# Fitting a nanobody to a MaoC family dehydratase

The target was a bacterial dehydratase of the MaoC family, or possibly one domain of it. The site combined a strand rich in glutamates and phenylalanines, neighbouring loops, and a short helix carrying both positive and negative charge.

Target sequence: MADKSDIGRVGKPVKMRVEEGKIREFAKAIKDPNPLYVDEAAAKAERGGIMPPPTFLMTLAHWDDGEGQPHVKLDTRRILHGEQEFEFFKPIYAGDILTAVTKVTNVFEKSGGRGGTMTFVVMDTDFTNQKSEKVATARFTVIETGQAVAS

Starting nanobody: QVQLVESGGGLAQAGGSLRLSCAASGRTSILLTMAWFRQPPGKEREFVAAGSVKYRVRYYADSVKGRFTISRDNAKNTVYLQMNSLKPEDTAVYYCAAGRRPGWPYESYFDYWGQGTQVTVSS

In silico complex, binder last:
Amino acid sequence: MADKSDIGRVGKPVKMRVEEGKIREFAKAIKDPNPLYVDEAAAKAERGGIMPPPTFLMTLAHWDDGEGQPHVKLDTRRILHGEQEFEFFKPIYAGDILTAVTKVTNVFEKSGGRGGTMTFVVMDTDFTNQKSEKVATARFTVIETGQAVAS
Amino acid sequence: QVQLVESGGGLAQAGGSLRLSCAASGRTSILLTMAWFRQPPGKEREFVAAGSVKYRVRYYADSVKGRFTISRDNAKNTVYLQMNSLKPEDTAVYYCAAGRRPGWPYESYFDYWGQGTQVTVSS
Repeated sequence: MADKSDIGRVGKPVKMRVEEGKIREFAKAIKDPNPLYVDEAAAKAERGGIMPPPTFLMTLAHWDDGEGQPHVKLDTRRILHGEQEFEFFKPIYAGDILTAVTKVTNVFEKSGGRGGTMTFVVMDTDFTNQKSEKVATARFTVIETGQAVAS
Repeated sequence: QVQLVESGGGLAQAGGSLRLSCAASGRTSILLTMAWFRQPPGKEREFVAAGSVKYRVRYYADSVKGRFTISRDNAKNTVYLQMNSLKPEDTAVYYCAAGRRPGWPYESYFDYWGQGTQVTVSS
């Protein structure tokens, strides 16, 4: 079970390339027909280049070989996923190479009704571009319940 | 068809805090993004902060990250800008904006604008 001693655990850095083809595929999958995801000339004129949709950073998991998540002792039969949040500080463009580092930033408990005591593990992923600039942070929360969840 | 009304501006001392509010009315169901822009004296209007309607995605100008927080009250159709650790450089007219485009919040994404509220930060 996770506890406060897990705070500060860091996963292995994951490199992610922001590729135009992946942006196009992602935009189609979320049904966002904005031509600025595919029209390089228009995107360059309006905003300096092709940029991914805001939630594109969720595709980080496709670049993770399994070592990108901090090691935290969790029972997978008792796991729920909480909210995911994104903060952007600089534009991200097609062609960027992002280095993502995930760290456990908080662990706390709440009393749950049917779930018993619930343990919340908050993880922040910082994205840094090829110029060593922090461009975004993603936060997600994993919840371990006091009883097994349905599989 | 959408109206935006800012409030909460005023005078603050350096290091202080202010909270701006922007109430949206009218046909608000078409909005995807709400934002704050500011125009410092003698300068062009610049982006400050924005959030999606769901507020799971937020954007901040580099100059305000860690100091300003955007949030939304969905029941009141109101967006807030909590401004902490204010600096004299934050002195500007602050504008609320709303639009239908996601992504980095360029000014061209916003179809609706408020009249602005003055924020003055003294040293």

Nothing was measured in a lab: all structures were computed, and each effect was judged by how a prediction model rated the interface. Residues are numbered sequentially along each chain, with no antibody numbering scheme. Each candidate was made from the incumbent, the best design up to that point.

## The CDR2 strand and binder Trp104

The first candidate carried V57I. Binder Val57, in CDR2, nestled against target Pro54, Phe86 and Phe88. The mutation was predicted to be strongly affinity-reducing, and the starting design stayed. The model could not place the variant with confidence, so its contacts were unknown. Isoleucine is only one carbon larger, which suggests there was little room to spare.

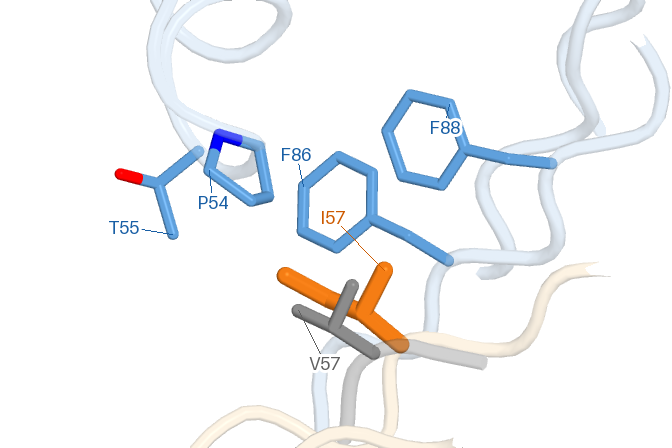
V57I near target Pro54, Thr55, Phe86 and Phe88, with the old side chain in gray, the new one in orange and target residues in blue. Each close-up shows one of several predicted models, with close polar atoms joined by dashes; only those that persist from model to model count as bonds in the text.

Next came R58N. Binder Arg58 formed salt bridges with target Glu85 and Glu87, while its backbone hydrogen-bonded to those of Phe86 and Phe88. With this mutation, predicted binding went down sharply. No reliable pose emerged. Asparagine is short and neutral, so it probably could not replace arginine beside these acidic side chains.

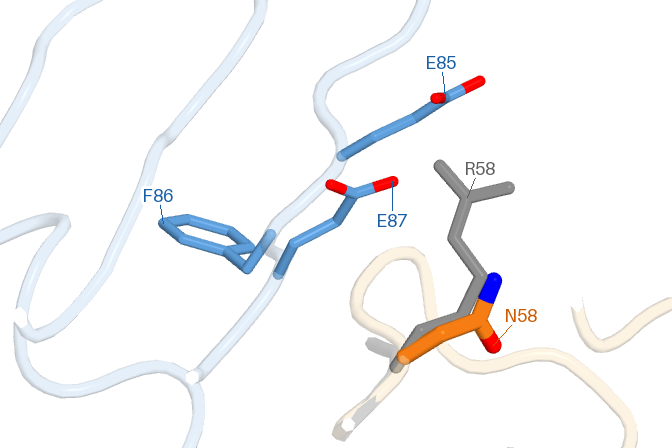
R58N overlaid on the incumbent's pose, beside target Glu85, Phe86 and Glu87.

Another candidate combined R58M, at that same arginine, with W104D. Binder Trp104, in CDR3, lay against target Met51, Phe88, Phe89, Lys90 and Pro91. This variant was expected to associate far less readily than the incumbent. Its placement was uncertain. Removing the positive charge or putting a small acid on a largely hydrophobic patch could each have hurt, and their effects could not be separated.

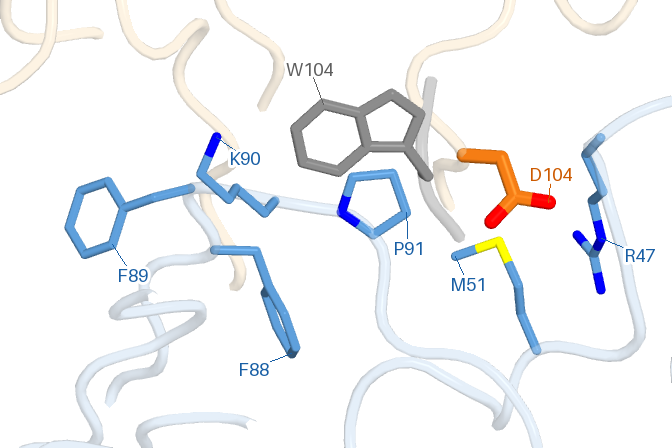
W104D overlaid on the incumbent's pose, among target Arg47, Met51, Phe88, Phe89, Lys90 and Pro91.

## CDR3, the target's helix and Pro54

R101W and Y106E were tried together. Binder Arg101 made a salt bridge with target Glu46. Binder Tyr106 rested on target Arg47 and Met51, with hydrogen bonds to Tyr93 and the Arg47 backbone. The variant lost much of its predicted affinity, and the model found no convincing arrangement for it. The loss of the charge pair, the aromatic ring or both may have been responsible.

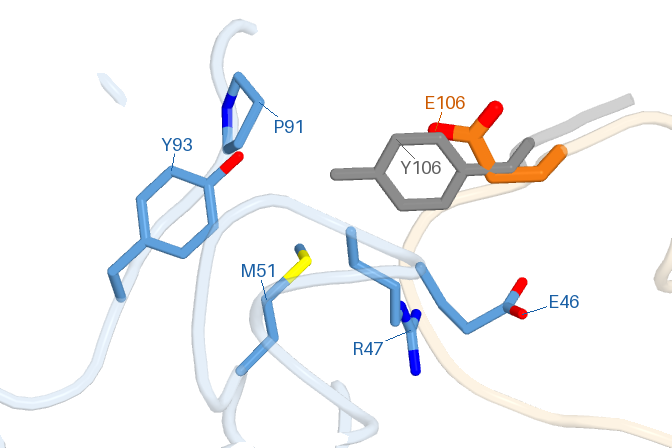
Y106E with target Glu46, Arg47, Met51, Pro91 and Tyr93.

S108Y changed a binder serine that only grazed target Glu46. Modelled binding was far worse than that of the incumbent, still the starting design. There was no dependable structure to inspect, but a broad, rigid ring may have been hard to accommodate beside the charged helix.

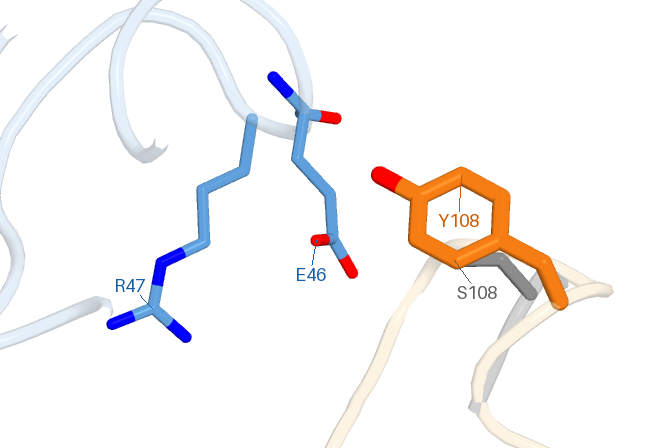
S108Y overlaid on the incumbent's pose, near target Glu46 and Arg47.

The next candidate paired P102V with S108R. Binder Pro102 had only marginal contact with target Asp32 and Tyr37, as Ser108 did with Glu46. The pair was predicted to be affinity-enhancing, and this candidate became the incumbent.

Val102 now sat against target Pro54, and Arg108 engaged target Glu46 through a salt bridge and a hydrogen bond to its backbone. Binder Tyr109 also gained a hydrogen bond to Glu46. In exchange, binder Trp104 and Tyr106 lost their packing against target Met51, and Tyr106 its bond to the Arg47 backbone. A flexible, positive side chain plausibly suited Glu46 better than tyrosine had, although neither mutation could be credited alone.

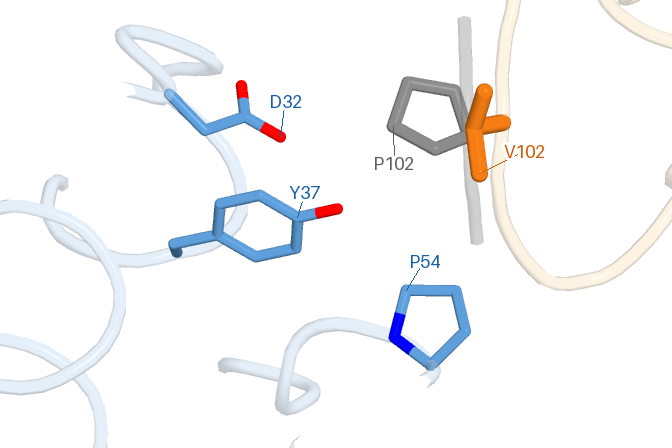
P102V with target Asp32, Tyr37 and Pro54.

Y59R and Y109L replaced two binder tyrosines. Tyr59, in CDR2, leaned on target Phe88, while Tyr109 touched and hydrogen-bonded to target Glu46. With both applied, computed binding fell steeply, and the pose was unresolved. Arginine may have been a poor partner for the phenylalanine ring, and leucine offered nothing polar to the helix.

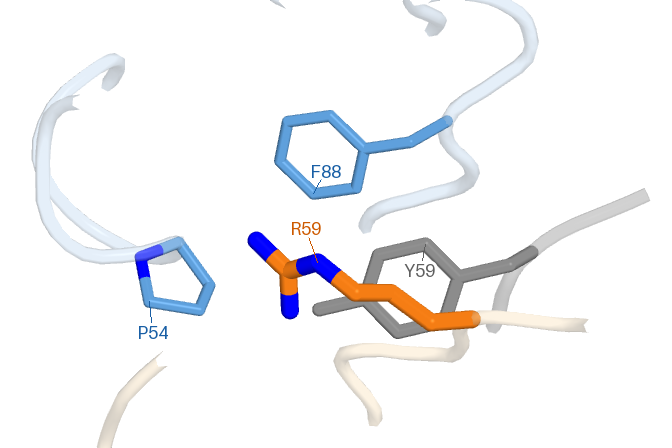
Y59R beside target Pro54 and Phe88.

V102I and G103V altered neighbours in CDR3. Binder Val102 pressed against target Pro54, which Gly103 only brushed. The variant was predicted to associate much less readily than the incumbent. It could not be positioned reliably. Extra bulk at adjacent positions may have crowded Pro54 or distorted the binder's loop.

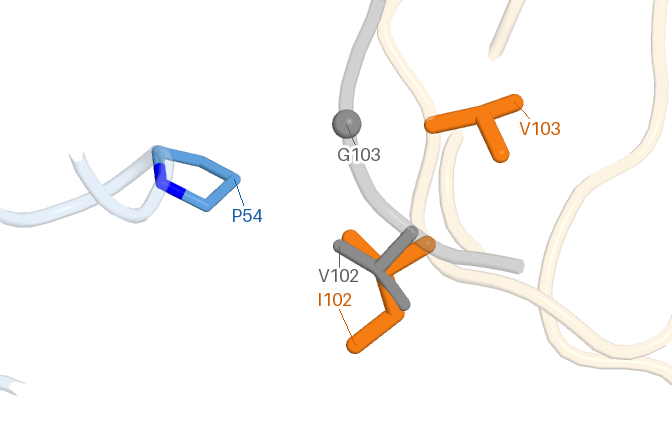
V102I and G103V overlaid on the incumbent's pose, next to target Pro54.

G103T changed only the glycine, with its glancing contact to target Pro54. The variant roughly kept its predicted affinity and was not carried forward. Thr103 skimmed target Met51, and binder Arg58 lost its salt bridge to target Glu85. Position 103 could apparently accept a branched side chain, so losing glycine was unlikely to be the whole explanation for the previous result.

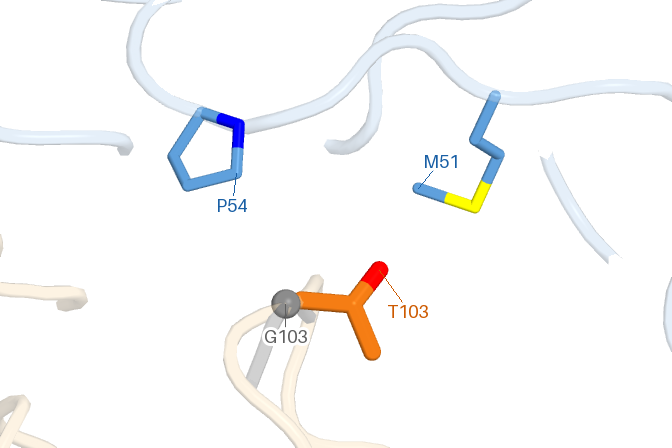
G103T near target Met51 and Pro54.

## Binder positions 106 and 58

Y106F removed the hydroxyl from binder Tyr106, which in the incumbent lay against target Arg47. Predicted binding was better than that of the incumbent, and the mutation was kept alongside P102V and S108R. Phe106 contacted both Arg47 and Met51 of the target, and binder Trp104 regained its Met51 contact. The less polar ring probably settled more easily beside the methionine.

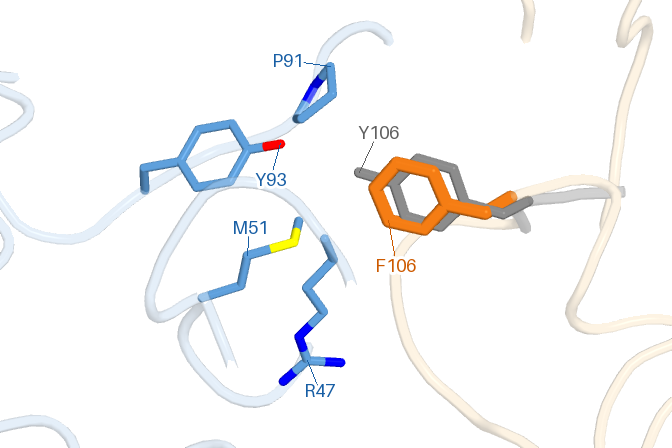
Y106F with target Arg47, Met51, Pro91 and Tyr93.

R58Q returned to CDR2, where binder Arg58 paired its backbone with target Phe86 and Phe88. The model rated the mutation strongly affinity-reducing and gave no trustworthy pose. Glutamine can make the same backbone bonds, so the side chain seemed to matter. Loss of positive charge would fit every replacement tried here, although the arginine's salt bridges did not appear in every model.

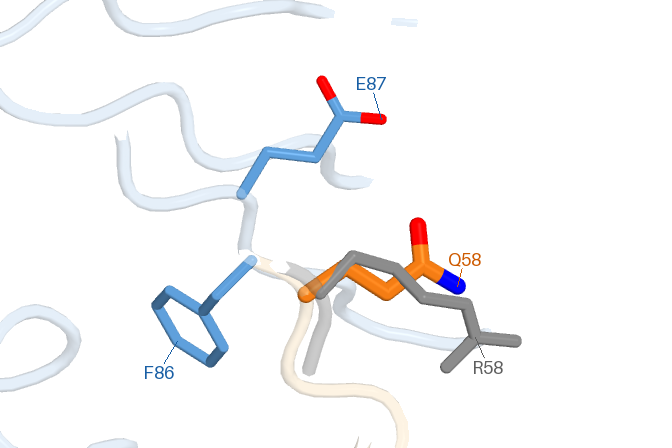
R58Q overlaid on the incumbent's pose, beside target Phe86 and Glu87.

F106L replaced the binder ring that spanned target Arg47 and Met51. With it, expected binding went down, so phenylalanine stayed. Leu106 held on to Arg47 but lost Met51, and binder Tyr109 lost its hydrogen bond to target Glu46. Hydrophobicity alone was apparently insufficient, and the ring's reach and flat face probably helped.

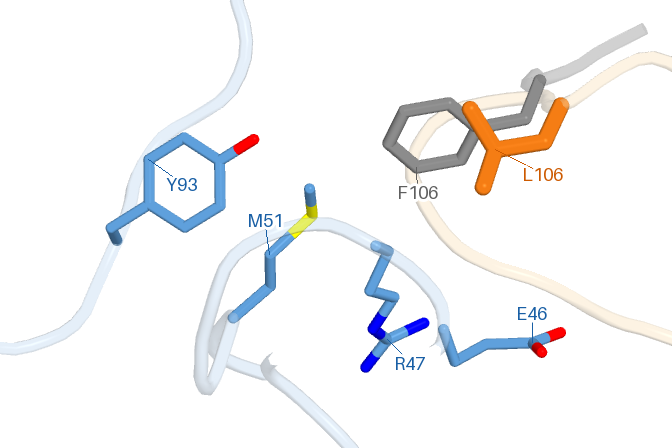
F106L with target Glu46, Arg47, Met51 and Tyr93.

## Charged patches on the helix and strand

R108P came together with Y109F. Binder Arg108 hydrogen-bonded to the backbone of target Glu46, and Tyr109 both touched and hydrogen-bonded to that residue. The variant was modelled to associate far less readily than the incumbent. Pro108 made no consistent contact, while Phe109 lay against target Glu46 and Arg47. Losing the hydrogen bonds was a likely cost, and proline may also have constrained the loop.

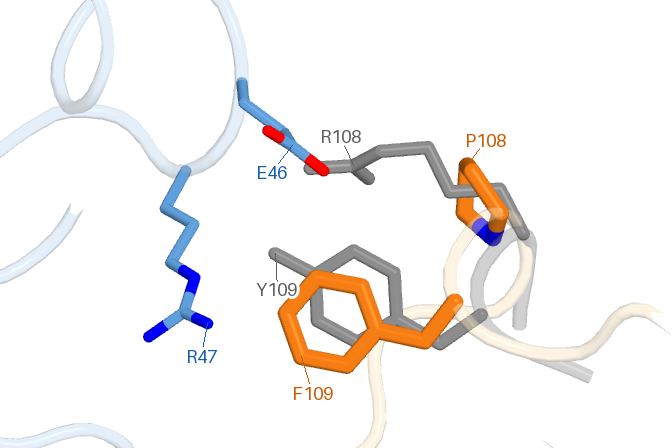
R108P and Y109F beside target Glu46 and Arg47.

Another candidate joined R56L with W104F. Binder Arg56 stretched along target Glu83 and Glu85, forming salt bridges with both, and shared a backbone hydrogen bond with Phe86. Binder Trp104 covered target Met51 and the stretch from Phe88 to Pro91. The variant lost a great deal of predicted affinity and was set aside.

Leu56 retained the packing and backbone bond without the salt bridges, and Phe104 reached only Met51 and Pro91. Binder Arg108 gained a salt bridge to target Glu46, which evidently did not compensate. Either the missing charge or the smaller ring could have driven the decline.

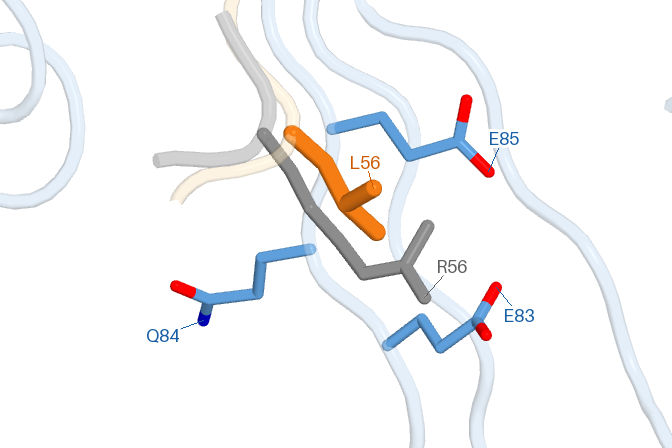
R56L with target Glu83, Gln84 and Glu85.

Y109D replaced the binder tyrosine that rested on and hydrogen-bonded to target Glu46. Computed binding was better than that of the incumbent, and the mutation was kept. Asp109 formed a salt bridge with target Arg47. Binder Arg101 now also lay near that arginine, a potentially repulsive pairing. The aspartate may have helped by bringing negative charge into this cluster of arginines.

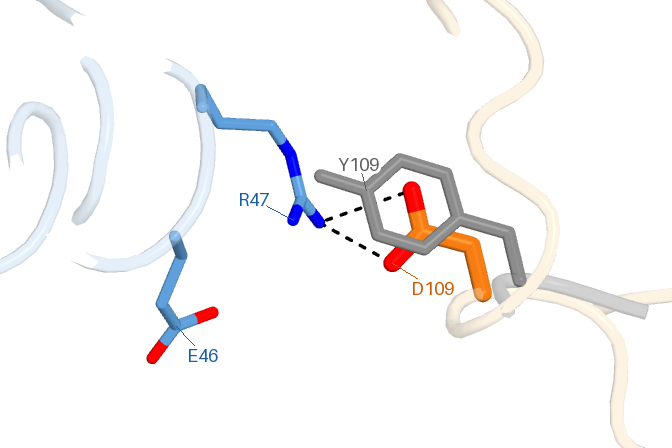
Y109D beside target Glu46 and Arg47.

## The whole interface

The best design overall carried P102V, Y106F, S108R and Y109D, all in CDR3. It was predicted to bind far better than the starting nanobody, and its interface was modelled with confidence.

Final nanobody: QVQLVESGGGLAQAGGSLRLSCAASGRTSILLTMAWFRQPPGKEREFVAAGSVKYRVRYYADSVKGRFTISRDNAKNTVYLQMNSLKPEDTAVYYCAAGRRVGWPFERDFDYWGQGTQVTVSS

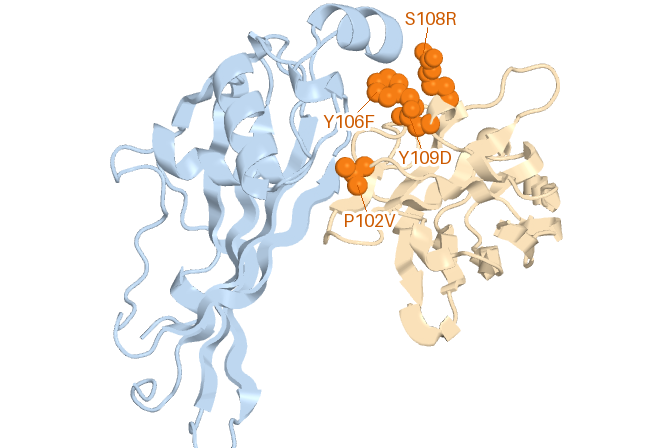
The final complex, with the target in pale blue, the binder in pale orange and side chains that differ from the start as orange spheres.

## What this target wants from a binder

Along the target's strand, the predictions favored the original arrangement: backbone pairing through binder Arg56, Arg58 and Tyr60, with the arginines facing target Glu83, Glu85 and Glu87. Compact Val57 and aromatic Tyr59 met the target's phenylalanines, and the large ring of Trp104 covered the adjoining patch. The evidence was cleanest for positions 57 and 58, since 56, 59 and 104 were changed only in pairs and 60 was never changed.

Near the helix, the predictions favored phenylalanine at binder position 106, against target Arg47 and Met51, and aspartate at 109 to pair with Arg47. Valine at 102 and arginine at 108 were favored together, contacting target Pro54 and Glu46 respectively, while binder Arg101 supplied a salt bridge to Glu46.

The single mutations argued against extra bulk at binder position 57, a neutral side chain at 58, leucine in place of the ring at 106, and tyrosine at 108. Less directly, the paired mutations cautioned against shrinking Trp104, enlarging 102 and 103 together, or making both 108 and 109 nonpolar.